How does a binder grip a surface where charged and greasy side chains sit side by side? On this target, a DUF1330 domain-containing protein from a Chloroflexota bacterium, the site is a helix that mixes acidic residues, an arginine and a leucine, next to a loop carrying another arginine and two glycines.

Target sequence: MRASSDSSLISIPPCHHYRRTEPVCALEVELSAYLIVIDTEVSGPDVLSDFAERMTAATLEYGGKYLVRGGDIDVLGGDVSPQRVTVVEFGDADQARALLKSDVFAELSKVRNTAARGNTMIVEGV

Starting nanobody: EVQLVESGGGQVETGGSLRLSCQASGSISSIIVMAWFRQRPGKEREFVATIDRRGTSTTYGSSVKGRFTISRDNAKSTVYLQMNSLKPEDTAVYYCYADMGREVSWGQGTQVTVSS

This is the structural model for those sequences.
């Protein structure tokens, strides 16, 4: 069971986060992480063509899987009106951070910033 | 709509070589990146190599860098994966991948088996 660990196979528990006193199996379950880019302004579509090729290659190299990539947005409330949303899933947050710390990402971010404005974040999943 | 057909898989001894091919058809002008992925037994599908439209920029997964080479022949709409110095750990189903931005296409895969 545990799955070890504790109790919790089947769903049992085990085991993903820990408690000091609990003895658990060594099998660790990594939580997925999501790079989320919300663009509130997009002003340079021609610049974004070269960005797309290079960013796609870098994202794939670092283990990212695109889940959302400029699909239609239905804004249901709030004050923000995003123009484009990108969501990339990684096997864990360390992979996502490795991409964000890479020289290639730094270079590509400069290119993107000439053509878009918005927010970028990494969020862990469940 | 882009369709991808892989070929060139097979069985080879450790240290051997194989060349995989992936021919694209359909709306191929929309492709921005071509790549190879693989799925080893019991593992998730993992990145192997990419190539851009012009064939001038390539990237490789760390476990294959120096041994595998991706290339393309645009006249034949075909991307290749030359796999040298093969190891048992390279045994996998290899998948061709095409990225069109809002859509992606996968081939059905070709088996590569590297025997000890």
């Amino acid at each position: 069971m545990r799955a070890s660990s504790d109790s919790s196979l089947i769903s049992i528990p085990p085991c993903h986060h820990y408690r000091r006193t609990e003895p658990v199996c060594a099998l660790e379950v990594e939580l997925s992480a999501y790079l989320i880019v919300i663009d509130t302004e997009v002003s340079g579509p021609d610049v974004l063509s070269d960005f797309a090729e290079r960013m796609t290659a870098a994202t794939l190299e670092y283990g990212g899987k695109y889940l959302v990539r400029g699909g239609d947005i239905d804004v249901l409330g709030g004050d923000v009106s995003p123009q484009r949303v990108t969501v990339v899933e990684f096997g864990d947050a360390d992979q996502a951070r490795a991409l964000l710390k890479s020289d290639v990402f730094a270079e590509l971010s400069k290119v993107r910033n000439t053509a878009a404005r918005g927010n970028t974040m990494i969020v862990e999943g469940v | 709509e882009v369709q991808l057909v892989e070929s060139g898989g097979g069985q080879v001894e450790t240290g051997g070589s194989l060349r995989l091919s992936c021919q694209a058809s359909g709306s191929i002008s929309s492709i921005i990146v071509m790549a190879w992925f693989r799925q080893r037994p019991g593992k998730e599908r993992e990145f192997v190599a990419t190539i851009d439209r012009r064939g001038t920029s390539t990237t490789y997964g760390s476990s294959v860098k120096g041994r595998f080479t991706i290339s393309r022949d645009n006249a034949k709409s075909t991307v290749y994966l030359q796999m040298n110095s093969l190891k048992p750990e390279d045994t996998a189903v290899y998948y061709c991948y095409a990225d069109m931005g809002r859509e992606v296409s996968w081939g059905q895969g070709t088996q590569v088996t590297v025997s000890s």

All structures and binding outcomes here are computer predictions, not measurements. Numbering runs sequentially along each chain rather than by an antibody scheme. Every replacement is in the binder, whose three binding loops are called CDRs, and the starting nanobody is the first running best.

What happens with A35I in CDR1, T59N in CDR2 and G101D in CDR3?

Result: The mutant scores far below the running best. Binder A35 and T59 only graze the target helix, while G101 makes a backbone hydrogen bond to target R69. With all three replaced, no reliable complex emerges, and the cause cannot be isolated.

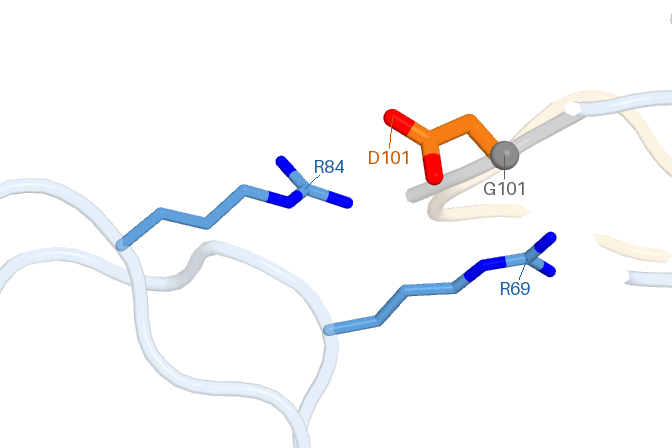
G101D is shown near target R69 and R84, with the old residue gray, the new one orange and the target's residues blue. Dashes in these pictures mark polar contacts in a single prediction; the text follows the consensus of the predictions, so the two can differ.

What does reversing a CDR3 charge with R102D do?

Result: It is predicted to be very harmful. Binder R102 lies against target G70 and hydrogen bonds to its backbone, whereas the mutant has no dependable placement. Aspartate probably lacks the reach and the hydrogen bond donors for this job.

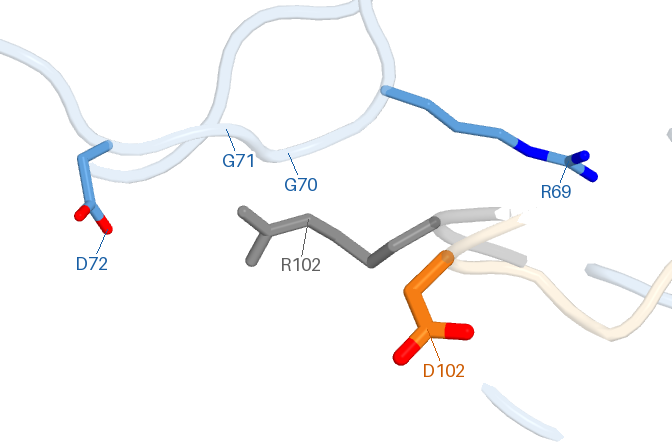
R102D is shown with target R69, G70, G71 and D72.

How do V33P, R53L and G101R, one in each CDR, fare together?

Result: This mutant is predicted to bind far worse, and its position on the target is uncertain. In the running best, V33 rests on target E53 and T56, R53 forms a salt bridge with E53, and G101 bonds to target R69. Leucine cannot keep that bridge, proline constrains the backbone, and arginine might repel R69, but their effects are not separable.

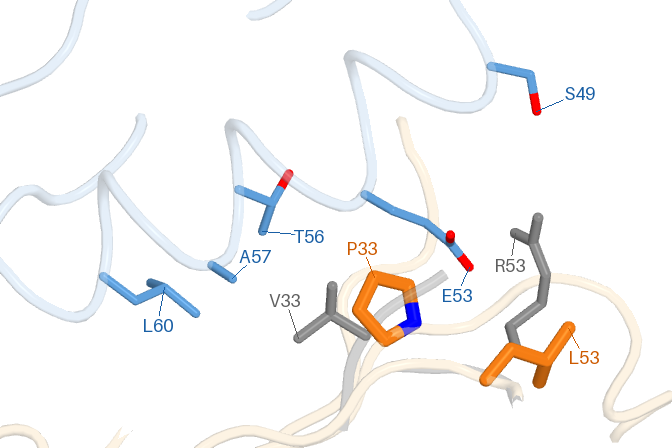
V33P and R53L are laid onto the earlier design's pose, near target E53, T56 and A57.

What comes of G101L alone in CDR3?

Result: The replacement is predicted to be helpful. Leucine keeps glycine's backbone hydrogen bond to target R69 and adds packing against that residue. Arginine has a hydrocarbon stem beneath its charged tip, which plausibly suits a nonpolar neighbour. G101L joins the running best.

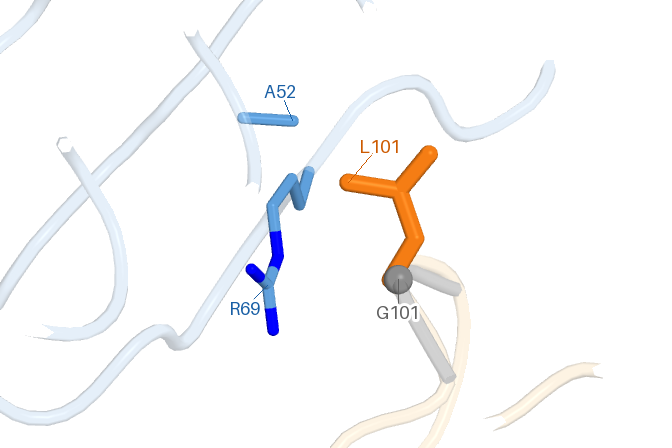
G101L is shown beside target A52 and R69.

What if I32S in CDR1 accompanies L101F and R102Y in CDR3?

Result: The combination scores far below the running best. It alters binder I32, which touches target A52 and E53, along with the residues holding target R69 and G70. No trustworthy structure shows what the new side chains do, though losing R102 is one plausible cost.

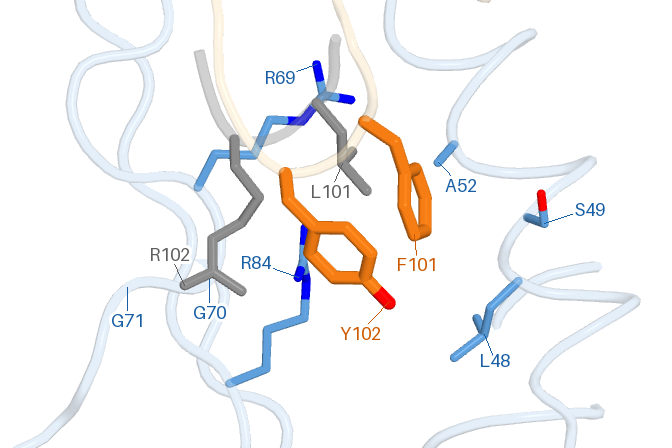
L101F and R102Y appear with target residues including A52, R69 and G70.

How does the binder respond to V33Q in CDR1 with R53D and T59V in CDR2?

Result: It is predicted to bind much worse, with no convincing fit to the target. Beforehand, binder V33 contacts target E53 and T56, R53 pairs with E53, and T59 leans on target E61. An aspartate facing E53 could be repelled, but the other replacements may matter as much.

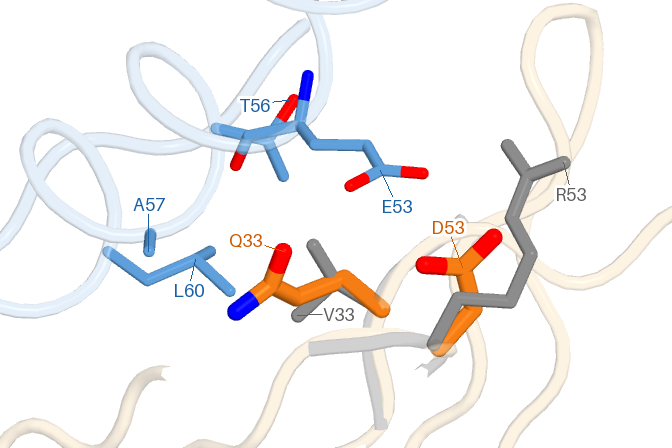
V33Q and R53D are laid onto the earlier design's pose, beside target E53, T56, A57 and L60.

What is the effect of T59N in CDR2 plus Y97H and L101A in CDR3?

Result: Together they are predicted to be very harmful. Binder T59, Y97 and L101 pack against target E61, L60 and R69 respectively, and the mutant cannot be placed with confidence. Thinning several nonpolar contacts at once may be the reason.

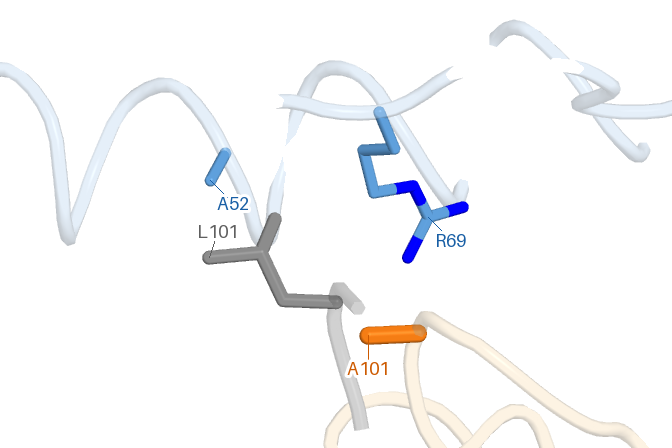
L101A is shown near target A52 and R69.

What does a small, neutral side chain do in CDR3, with R102T?

Result: This mutant scores far below the running best and yields no reliable complex. Threonine can donate a hydrogen bond, but is probably too short to reach target G70 as arginine does. Negative charge alone therefore seems unlikely to explain the R102D outcome.

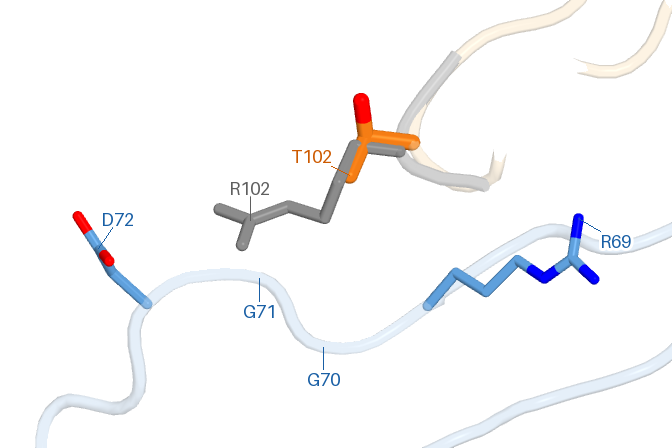
R102T appears alongside target R69, G70, G71 and D72.

How does V33T in CDR1 fare?

Result: Far worse binding is predicted. Binder V33 nestles against target E53 and T56, while the threonine mutant finds no clear placement. The two side chains have nearly the same shape, with a hydroxyl replacing a methyl, which suggests that this spot needs a nonpolar surface.

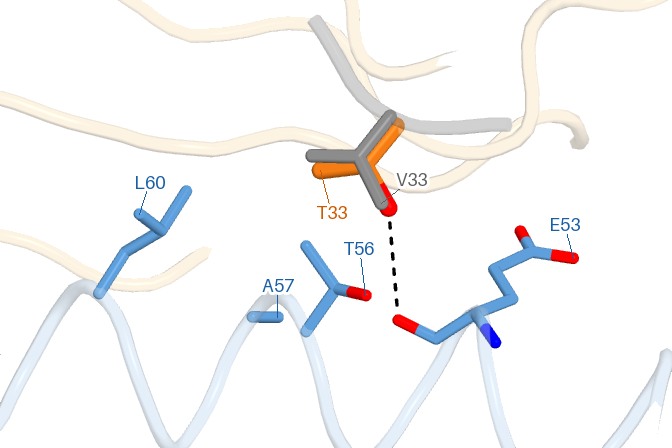
V33T is shown with target E53, T56, A57 and L60.

What follows from S57R in CDR2?

Result: The mutant scores above the running best. Serine has no lasting contact with the target, but arginine reaches target D50 to form a salt bridge and packs against target R54. These gains apparently outweigh having two positive charges close together. S57R is carried forward with G101L.

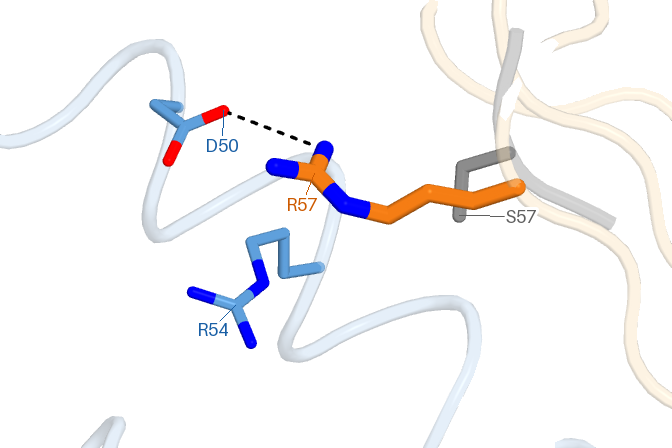
S57R is shown beside target D50 and R54.

What happens when R53K in CDR2 joins Y97L and L101D in CDR3?

Result: The set is predicted to be harmful. Binder K53 preserves the salt bridge to target E53, but L97 only brushes target L60, where tyrosine packs. Binder D101 keeps the backbone bond to target R69 and trades packing for a salt bridge. The new charge pair may not repay the packing lost at these two positions.

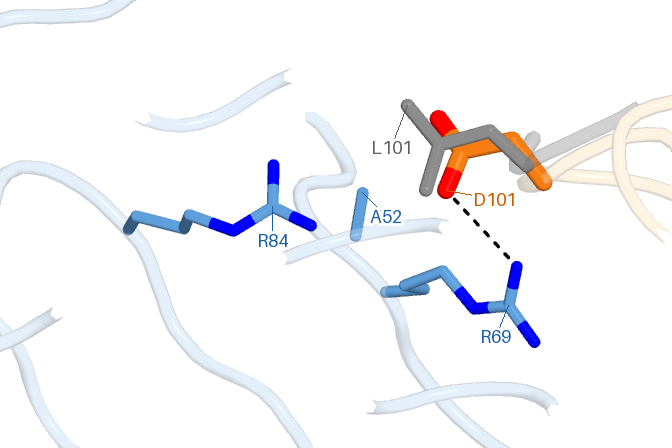
L101D appears with target A52, R69 and R84.

What does R53S in CDR2 do by itself?

Result: It is predicted to be harmless, scoring about level with the running best, which stays unchanged. A hydrogen bond to target E53 takes the place of the salt bridge, so a positive charge seems dispensable here.

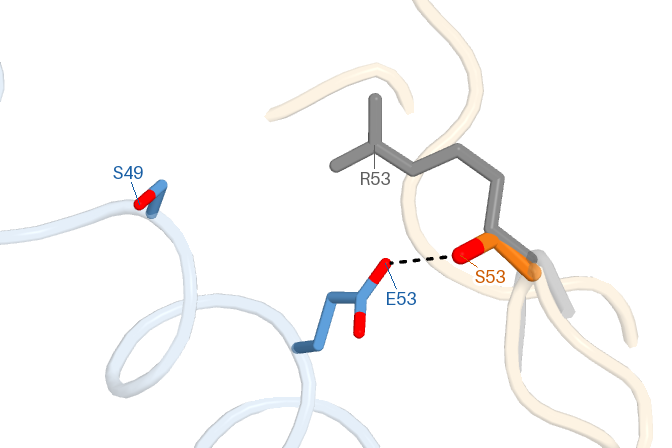
R53S is shown near target S49 and E53.

How does CDR2 take D52R, R53V and R57G together?

Result: The mutant scores below the running best. Binder D52 sits near the like charge of target E53, whereas R52 bridges to both D50 and E53, though close to target R54. Binder R54 and G55 also gain backbone hydrogen bonds to E53. However, binder V53 scarcely meets E53, G57 gives up the contacts with target D50 and R54, and framework F37 comes off target L60. The losses presumably outweigh the new polar bonds.

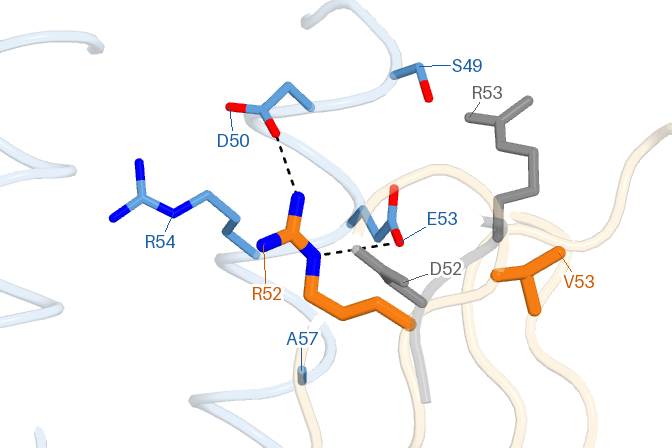
D52R and R53V appear with target residues including D50, E53 and R54.

What about R53S in CDR2 with Y97F and L101W in CDR3?

Result: This mutant is predicted to bind better, and all three replacements enter the running best. Binder S53 again swaps the salt bridge with target E53 for a hydrogen bond, and F97 covers target L60 as tyrosine does. W101 retains leucine's contacts with target R69 and extends to V47 and A52, while binder I32 gains contact with target T56. Tryptophan's broad ring is a likely contributor, although no mutant tests it alone.

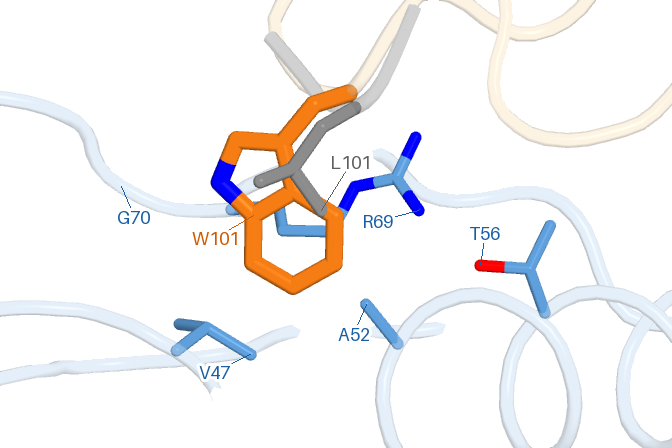
L101W is shown among target V47, A52, T56, R69 and G70.

What does a nonpolar side chain do in CDR3, with R102L?

Result: It is predicted to be very harmful. Arginine packs against target G70 and hydrogen bonds to the backbone of R69 and G70, while leucine holds no stable contact. The binder shifts, with I32 leaving target T56 and T50 leaving target L60, which suggests that R102 anchors the wider interface.

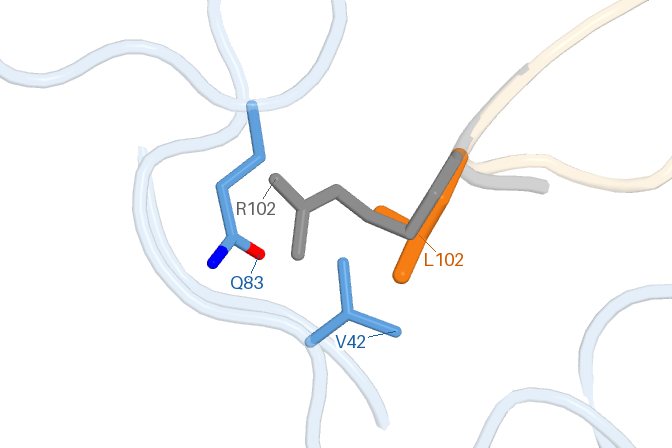
R102L is shown near target V42 and Q83, with the old binder laid onto the new pose.

The best design overall carries R53S, S57R, Y97F and G101W. It scores far above the starting nanobody, and its interface is predicted with confidence.

Final sequence: EVQLVESGGGQVETGGSLRLSCQASGSISSIIVMAWFRQRPGKEREFVATIDSRGTRTTYGSSVKGRFTISRDNAKSTVYLQMNSLKPEDTAVYYCFADMWREVSWGQGTQVTVSS

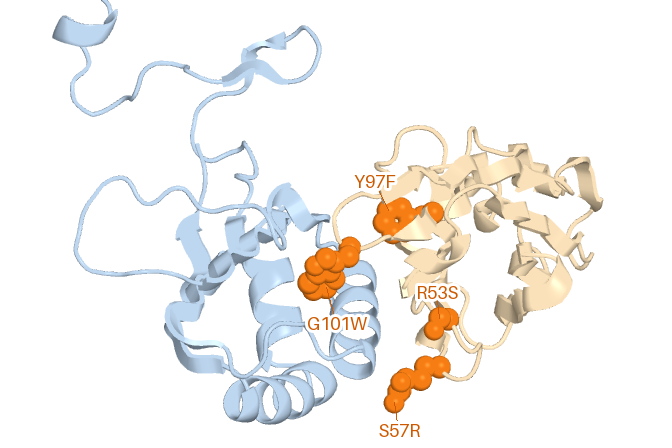
The whole final complex is shown with the target pale blue, the binder pale orange and the side chains that differ from the start as orange spheres.

Along the target helix, the predictions favor largely nonpolar cover: binder I32 and V33 around target T56, and F37, F47, T50 and an aromatic ring at 97 around target L60. For the helix's acids, they favor arginine at binder position 57 to reach D50, and either serine or arginine at 53 to meet E53.

At the target loop, they favor binder D99 paired with R69, a large hydrophobic residue such as leucine or tryptophan at 101, and arginine at 102 to bond with the backbone. They argue against replacing R102, making position 33 polar, or adding salt bridges at the expense of existing packing.